The target was a ketopantoate reductase C-terminal domain-containing protein from an unclassified Bradyrhizobium: TANIDGVQWGKLIVNLNNALNALSNIPLRQQLAQRGWRQLFADQMAEGLAAVRAEGIAPVSPTPLPSSWMPHLLRLPDTLFGMLLGRTMKIDPEARSSMWEDLQRRRRTEIDYLQGVITAIADRRGLEAPLSRRIIALIRKAEADGKGSPGLTPEQIRAASS

The starting binder was a nanobody (VHH) of 116 residues: QVQLVESGGGLVQPRGSLRLSCAASGFTVDDADMSWYRQAPGKEREMVSTISIFGGGINYSDSVKGRFTISRDNAKNTVYLHMNSLKPEDTAVYYCNAELGGSNPWGQGTQVTVSS

This is the structural model for those sequences.
């Protein structure tokens, strides 16, 4: 494309799910099959997209759809989303995010380069990024605990104090 | 072949009005996130306005809120930027941008000059 920065930012928005997958302790395909996880991912993407645009960046989605469409599709009921997923490339049933692997190996994660970028923009632009902040806090606690993924549910993530 | 062609720029007096047009071909405008960006000499490019098909899909930068309006005409496959209460600070090249899945085409830009 003519916009290299937009491609990297579009990938960042999609990659915001890495932290959610890492906290879930379930494979990516199982995560995306559950509406509760998709709604949380959609909320995270919306937070990310708003921040990226406020920074003056025109993102380019790495998916076949524009960046603003994916959150809406993720919020669909399992049946409708499953019909869409059935026509996409198959995800390895055992695949997990690299951030999950980092937690399991007691390594520092890339959280600062993902949700951390969103909160940095939000701070500069006077925006709210409460979900991003909450996810950062949860990942850093998991790093400090050194016991791998905490295996949280979407409800536990929404209820956690920032 | 995907193309975006901006028009409607020009020289205008302060507090004047202009309507910019972005005519799209090779795709329909409601399949994309359509945006206007601008870049003044010596300044970073900034987002002006964005429109998409889903709810909450119209956004404006703080610098243009209340003065500019973005709209879409599907029959003409065109996006408009209605610019009112223009200021010298609005002087810039205005670019139309379309985000399609996997691509991000830009128009060539149209100059808007607000003279004193």
């Amino acid at each position: 494309t003519a916009n290299i920065d937009g491609v990297q930012w579009g990938k960042l928005i999609v990659n915001l799910n890495n932290a959610l997958n890492a906290l879930s302790n379930i494979p990516l395909r199982q995560q995306l099959a559950q509406r509760g996880w998709r709604q949380l991912f959609a909320d995270q993407m919306a937070e990310g997209l708003a921040a990226v645009r406020a920074e003056g960046i025109a993102p380019v989605s790495p998916t076949p759809l524009p960046s603003s469409w994916m959150p809406h599709l993720l919020r669909l009921p399992d049946t409708l989303f499953g019909m869409l997923l059935g026509r996409t490339m198959k995800i390895d049933p055992e695949a997990r995010s690299s951030m999950w692997e980092d937690l399991q190996r007691r390594r520092r994660t890339e959280i600062d380069y993902l949700q951390g970028v969103i909160t940095a923009i939000a701070d500069r632009r006077g925006l709210e990024a409460p979900l991003s902040r909450r996810i950062i806090a949860l990942i850093r606690k998991a790093e400090a605990d050194g016991k791998g993924s905490p295996g949280l549910t979407p409800e536990q993530i929404r209820a956690a104090s920032s | 072949q995907v193309q975006l062609v901006e028009s409607g720029g020009g020289l205008v007096q302060p507090r004047g009005s202009l309507r910019l047009s972005c005519a799209a071909s090779g795709f329909t405008v409601d399949d994309a996130d359509m945006s206007w960006y601008r870049q003044a000499p010596g300044k970073e490019r900034e987002m002006v306005s964005t429109i998409s098909i889903f709810g909450g899909g119209i956004n404006y930068s703080d610098s243009v809120k209340g003065r500019f309006t973005i709209s879409r005409d599907n029959a003409k496959n065109t996006v408009y930027l209605h610019m009112n209460s223009l200021k010298p600070e609005d002087t810039a090249v205005y670019y139309c941008n379309a985000e399609l899945g996997g691509s991000n085409p830009w128009g060539q830009g149209t100059q808007v000059t607000v003279s004193s």

Numbering is sequential along each chain and follows no antibody scheme. The site centred on a target loop, Gly56 to Pro66, flanked by helices carrying Arg53 on one side and Ser67, Ser68, Trp69 and His72 on the other. In the starting complex, the binder's CDR3 ran along this loop, and its framework residues Tyr37 and Trp106 lay against target Ala58. Asp33 in CDR1 formed a salt bridge with target Arg53, while CDR2 faced target Ser68, Trp69 and His72.

All structures and binding effects described here were predicted by computation, and none was measured. Each binder mutant was compared with the parent sequence, meaning the best design up to that point.

## Gly55 to Asp, Asn104 to Ser

Gly55 in CDR2 only grazed target His72. Asn104 in CDR3 hydrogen-bonded to the backbone of target Ala58 and rested against target Val60. Changing them to Asp and Ser, respectively, improved predicted binding, and both changes were kept.

Asp55 remained peripheral, and Ser104 held on to target Val60 but lost the hydrogen bond. Binder Glu99 gained a salt bridge with target Arg53 and let go of target Val60, while binder Asp33 lost contact with target Pro66. The salt bridge may have helped, but neither change could be credited alone.

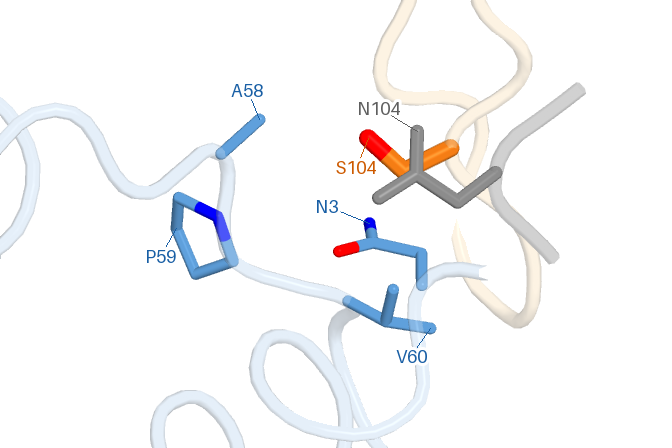
Asn104 to Ser, with the old side chain in gray, the new one in orange, and target Asn3, Ala58, Pro59 and Val60 in blue. The close-ups each come from a single predicted structure, whose polar contacts are dashed; only those that persist from model to model count as bonds in the text.

## Thr50 to Lys

Thr50 in CDR2 lay just within reach of target Arg53. In the Lys mutant, predicted recognition of the target was far poorer, and the change was dropped. No reliable binding arrangement emerged. A long, positively charged side chain beside an arginine plausibly caused both crowding and repulsion.

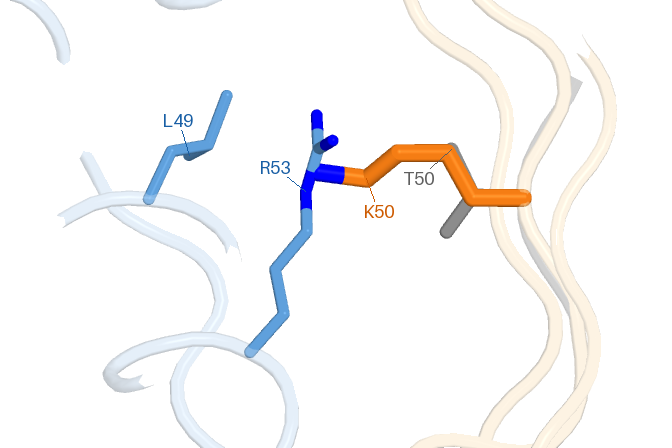
Thr50 to Lys, laid onto the parent's pose near target Leu49 and Arg53.

## Ser104 to Tyr

Binder Ser104 sat against target Val60. The complex with Tyr here was predicted to be far looser than with the parent sequence, so Ser stayed. The mutant could not be placed on the target with confidence. Since both Asn and Ser had been accommodated, the ring was probably too bulky.

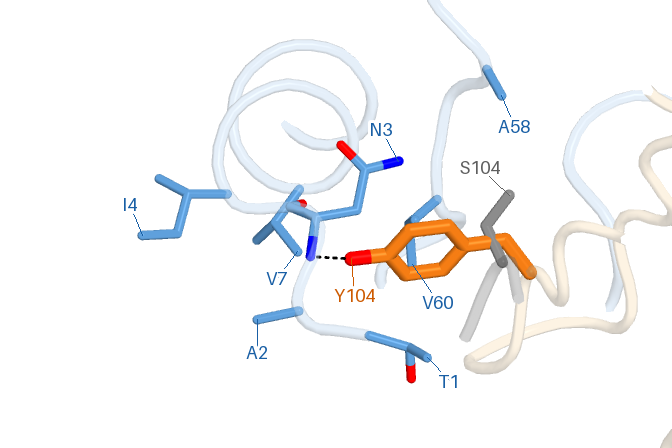
Ser104 to Tyr, among target residues including Asn3, Ile4, Ala58 and Val60.

## Phe54 to Asn

Phe54 in CDR2 leaned on the rings of target Trp69 and His72. Changing it to Asn was a predicted setback, and Phe was retained.

Asn54 touched and hydrogen-bonded to target His72 but no longer reached target Trp69. Binder Asp33 also lost a hydrogen bond to that tryptophan, and binder Ser104 parted from target Val60. A small polar group apparently could not replace the broad surface that Phe offered to the two rings.

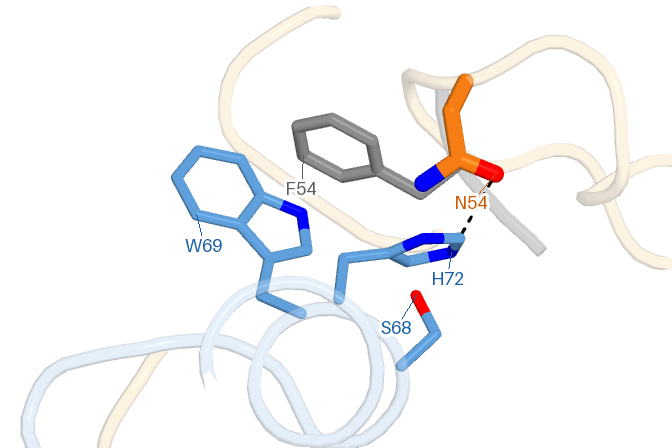
Phe54 to Asn, with target Ser68, Trp69 and His72.

## Asp33 to Leu, Asp55 to Ser

Binder Asp33 paired with target Arg53 and hydrogen-bonded to target Ser68 and Trp69, whereas Asp55 merely brushed target His72. The binder with Leu33 and Ser55 was expected to bind far less avidly than the parent sequence and was discarded.

Its position on the target was uncertain. Leu can form neither a salt bridge nor side-chain hydrogen bonds, which made position 33 the likelier cause, although the changes were not separated.

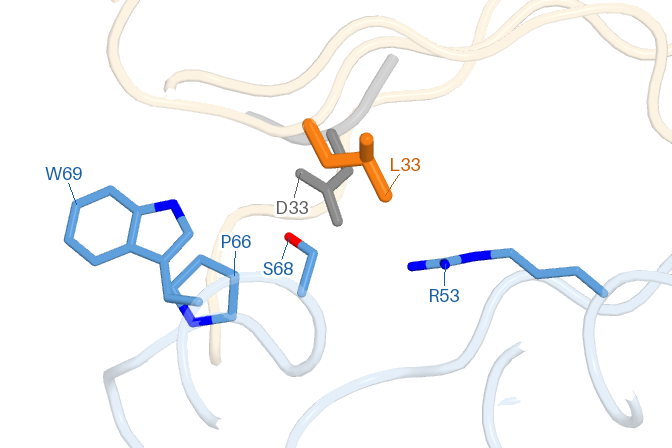
Asp33 to Leu, with target Arg53, Pro66, Ser68 and Trp69.

## Gly101 to Glu

Gly101 in CDR3 skimmed the target loop at Ser61 and from Thr63 to Pro66. Changing it to Glu greatly worsened predicted binding, so Gly remained. There was no dependable complex to inspect. Glycine allows close backbone approach and unusual turns, and a charged side chain may have prevented either.

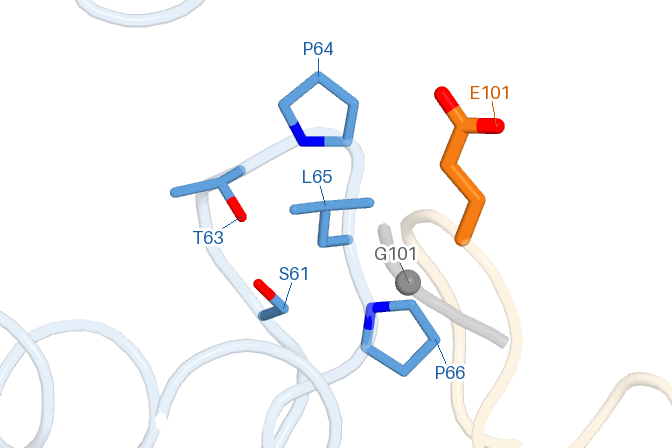
Gly101 to Glu, beside target Ser61 and Thr63 to Pro66.

## Phe54 to Trp, Asp55 to Met, Glu99 to Thr

Binder Phe54 covered target Trp69 and His72, with Asp55 at the edge of that histidine. Glu99 in CDR3 formed a salt bridge with target Arg53, touched target Pro59 and Pro66, and hydrogen-bonded to the side chain and backbone of target Ser67. In the mutant with Trp54, Met55 and Thr99, computed recognition was far poorer, and none of the changes was kept.

No convincing pose was found. The shorter, uncharged Thr probably could not reproduce the polar contacts of Glu99, but the larger Trp or the Met could also have contributed.

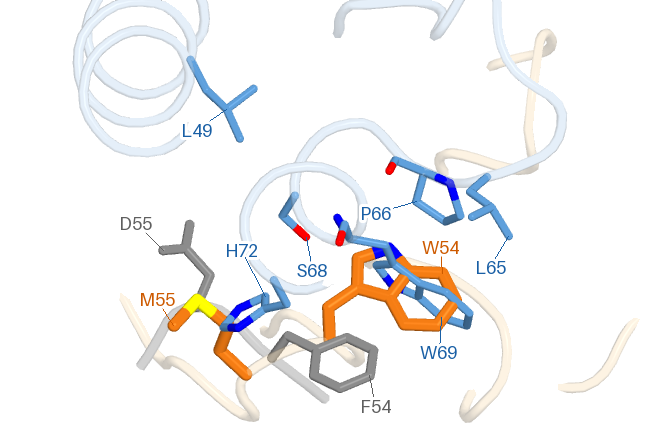
Phe54 to Trp and Asp55 to Met, laid onto the parent's pose near target Pro66, Ser68, Trp69 and His72.

## Ile53 to Ser

Ile53 in CDR2 had touched target Trp69 in the starting design but had no consistent partner in the parent sequence. The complex with Ser here was predicted to be far tighter, and this mutant became the parent sequence.

Binder Ser53 hydrogen-bonded to target Trp69, while binder Asp33 gave up its own bond to that residue. The likely benefit was that a small hydroxyl side chain with a partner replaced hydrophobic bulk that had little to do.

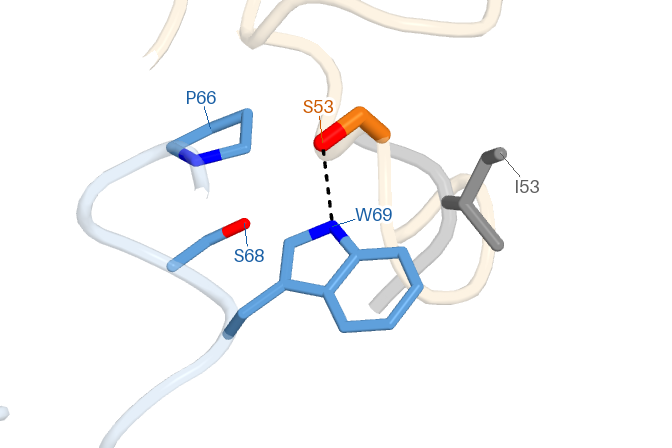
Ile53 to Ser, with target Pro66, Ser68 and Trp69.

## Asp33 to Asn, Ser53 to Thr, Asn97 to Asp

Binder Asp33 engaged target Arg53 and Ser68, Ser53 bonded to target Trp69, and Asn97 in CDR3 touched target Ala58. Changing them to Asn, Thr and Asp, in that order, was a large predicted setback and was not carried forward.

The binding mode was unresolved. Removing the charge that paired with target Arg53 was one plausible cause, but an extra methyl at position 53 or a new charge beside target Ala58 could not be excluded.

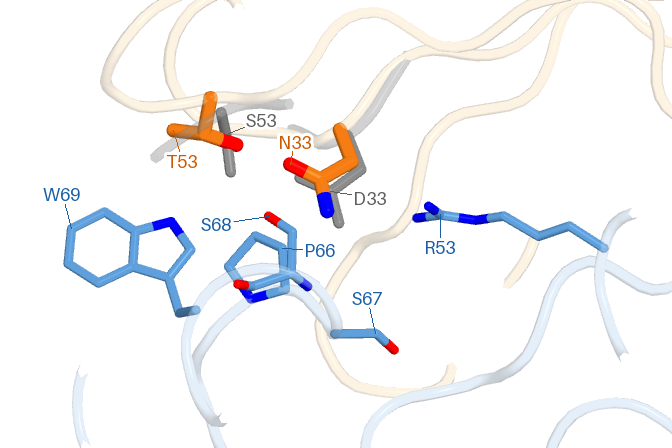
Ser53 to Thr and Asp33 to Asn, laid onto the parent's pose near target Arg53, Ser68 and Trp69.

## Thr50 to Val, Ser52 to Gly, Asp55 to Glu

In CDR2, Thr50 now rested on target Arg53, Ser52 hydrogen-bonded to target Ser68, and Asp55 grazed target His72. The binder with Val50, Gly52 and Glu55 was expected to bind far less avidly, so the parent sequence stood.

Val50 and Glu55 kept their predecessors' contacts, but Gly52 lost the hydrogen bond. Binder Glu99 traded its salt bridge for contacts with target Val60 and Ser61, and binder Asp33 bonded to the backbone of target Ser67. Removing the hydroxyls at 50 and 52 may have mattered, though no change was isolated.

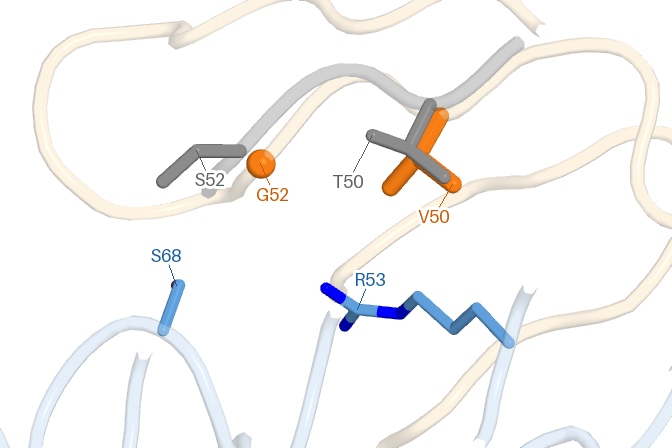
Thr50 to Val and Ser52 to Gly, with target Arg53 and Ser68.

## Ser52 to Asn, Leu100 to Ala

Binder Ser52 bonded to target Ser68, while Leu100 in CDR3 had no lasting target contact. Changing them to Asn and Ala left predicted binding about the same, and the parent sequence was retained.

Asn52 touched target Ser68 without a hydrogen bond. Binder Asp33 and Glu99 rearranged as in the previous mutant, and binder Thr50 and Asn97 lost their contacts. This suggested that the hydrogen bond at position 52 was dispensable, at least in this combination.

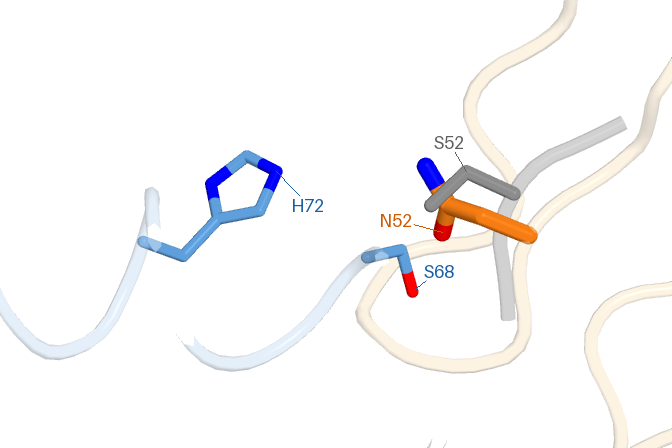
Ser52 to Asn, with target Ser68 and His72.

## Thr50 to Ile, Ser52 to Ala, Phe54 to Met

Binder Thr50 met target Arg53, Ser52 bonded to target Ser68, and Phe54 lay against target Trp69 and His72. In the mutant with Ile50, Ala52 and Met54, modelled recognition was far poorer, and all three changes were dropped.

Ile50 and Met54 kept the same partners, whereas Ala52 hardly reached target Ser68. Binder Asp33 and Glu99 even gained hydrogen bonds to the target backbone, so the contacts did not readily explain so large a decline. The loss of the ring and the hydroxyls may have added up.

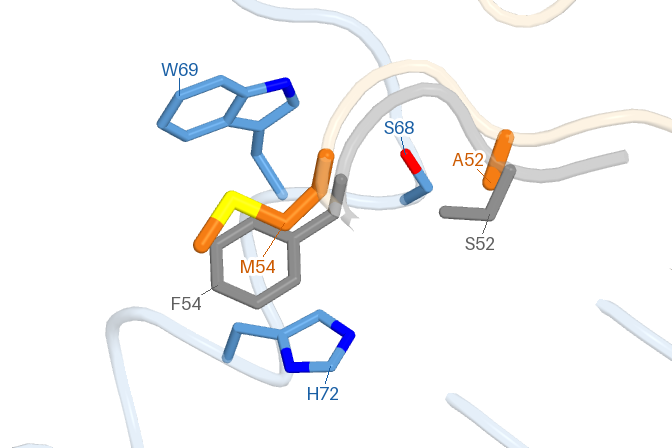
Phe54 to Met and Ser52 to Ala, with target Ser68, Trp69 and His72.

## Asn59 to Pro, Leu100 to Ala, Gly102 to Tyr

Binder Asn59 and Leu100 had no regular target partners, while Gly102 made backbone-to-backbone hydrogen bonds with target Ser61 and Thr63. The complex with binder Pro59, Ala100 and Tyr102 was predicted to be tighter, and all three changes entered the parent sequence.

Tyr102 lost those bonds but spread along target Pro62, Thr63 and Pro64. Ala100 brushed target Pro66, and binder Pro59 made no consistent contact. Binder Glu99 exchanged its salt bridge for contacts with target Val60, Ser61 and Pro66, and binder Asn97 left target Ala58. Aromatic rings sit well against prolines, so Tyr102 was the likeliest contributor, though it was never tested alone.

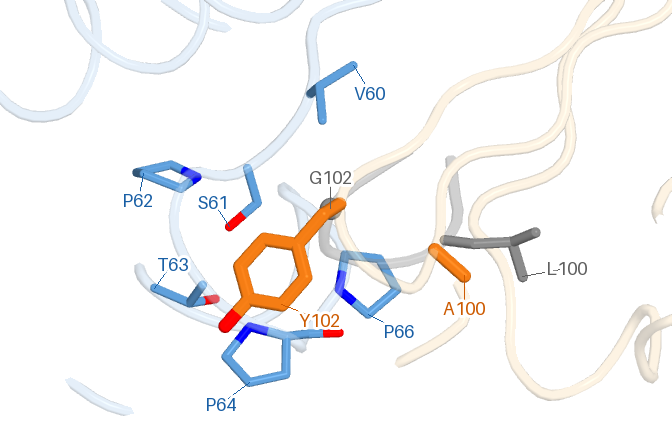
Gly102 to Tyr and Leu100 to Ala, along target Val60 to Pro64 and Pro66.

## Ser52 to Arg

The hydroxyl of binder Ser52 still bonded to target Ser68. The binder with Arg here was expected to bind far less avidly than the parent sequence, so Ser stayed.

Arg52 touched target Ser68 without bonding. Binder Asp33, Thr50 and Gly101 lost contacts with target Pro66, Arg53 and Pro64, respectively, although Tyr102 gained a backbone bond to target Ser61. Because Asn52 had been tolerated without the hydrogen bond, the size or charge of Arg was the more probable problem.

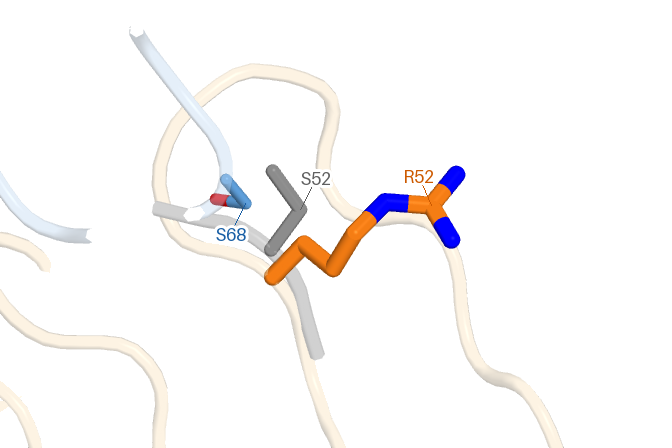
Ser52 to Arg, with target Ser68.

## Gly57 to Ser

Gly57 in CDR2 made no persistent contact with the target. Changing it to Ser was predicted to be a wash, and Gly was kept. Ser57 found no partner either, presumably because the position lay outside the interface.

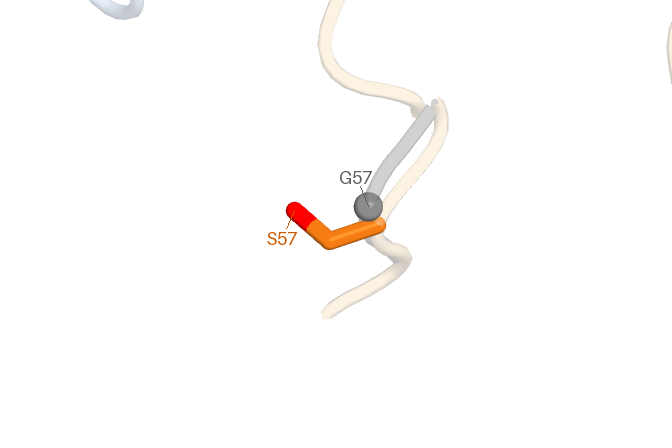
Gly57 to Ser, with no target residue near enough to be drawn.

## Asp33 to Gly, Asp55 to Glu, Tyr102 to Trp

Binder Asp33 engaged target Arg53, Pro66 and Ser68, Asp55 skirted target His72, and Tyr102 lay along target Pro62 to Pro64. Changing them to Gly, Glu and Trp greatly worsened predicted binding, and the parent sequence stood.

No trustworthy complex was obtained. Losing the Asp33 carboxylate would fit the earlier mutants at that position, but the other changes may have shared the blame.

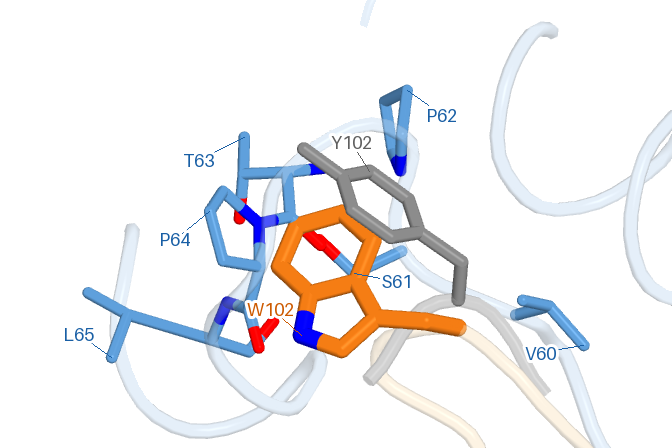
Tyr102 to Trp, laid onto the parent's pose beside target Val60 to Leu65.

## The resulting design

The best design carried Ile53 to Ser, Gly55 to Asp, Asn59 to Pro, Leu100 to Ala, Gly102 to Tyr and Asn104 to Ser. It had a confidently modelled interface and was predicted to bind far better than the starting binder.

Its sequence was: QVQLVESGGGLVQPRGSLRLSCAASGFTVDDADMSWYRQAPGKEREMVSTISSFDGGIPYSDSVKGRFTISRDNAKNTVYLHMNSLKPEDTAVYYCNAEAGYSSPWGQGTQVTVSS

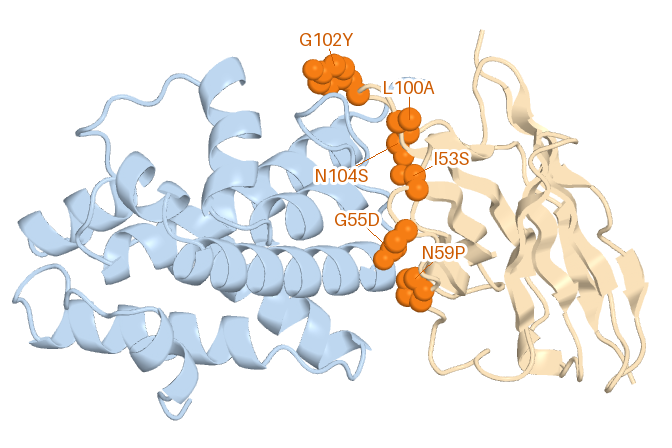
The whole final complex, with the target in pale blue, the binder in pale orange, and side chains that differ from the start as orange spheres.

## What the predictions favored

Against the target's helices, the predictions favored an acidic binder Asp33 to pair with target Arg53 and bond to target Ser68. Every mutant lacking it fared far worse, although each carried other changes. They also favored a small polar Ser53 toward target Trp69, the clearest gain from a single change, and an aromatic Phe54 across target Trp69 and His72. Thr suited binder position 50, and Ser, or possibly Asn, suited 52.

Along the target loop, the favored CDR3 had Glu99 bonding to target Ser61 and Ser67, Gly101 approaching the backbone of target Pro64, Tyr102 over the prolines, and a small Ser104, which ended up against target Asn3. Framework Tyr37, Arg45, Met47 and Trp106 covered target Arg53 and Gly56 to Ala58 but were never varied. Binder positions 55, 57, 59 and 100 made little direct contact.

The predictions argued against long, positively charged side chains at binder positions 50 and 52, a small polar residue at 54, Glu in place of Gly101, and a bulky ring at 104.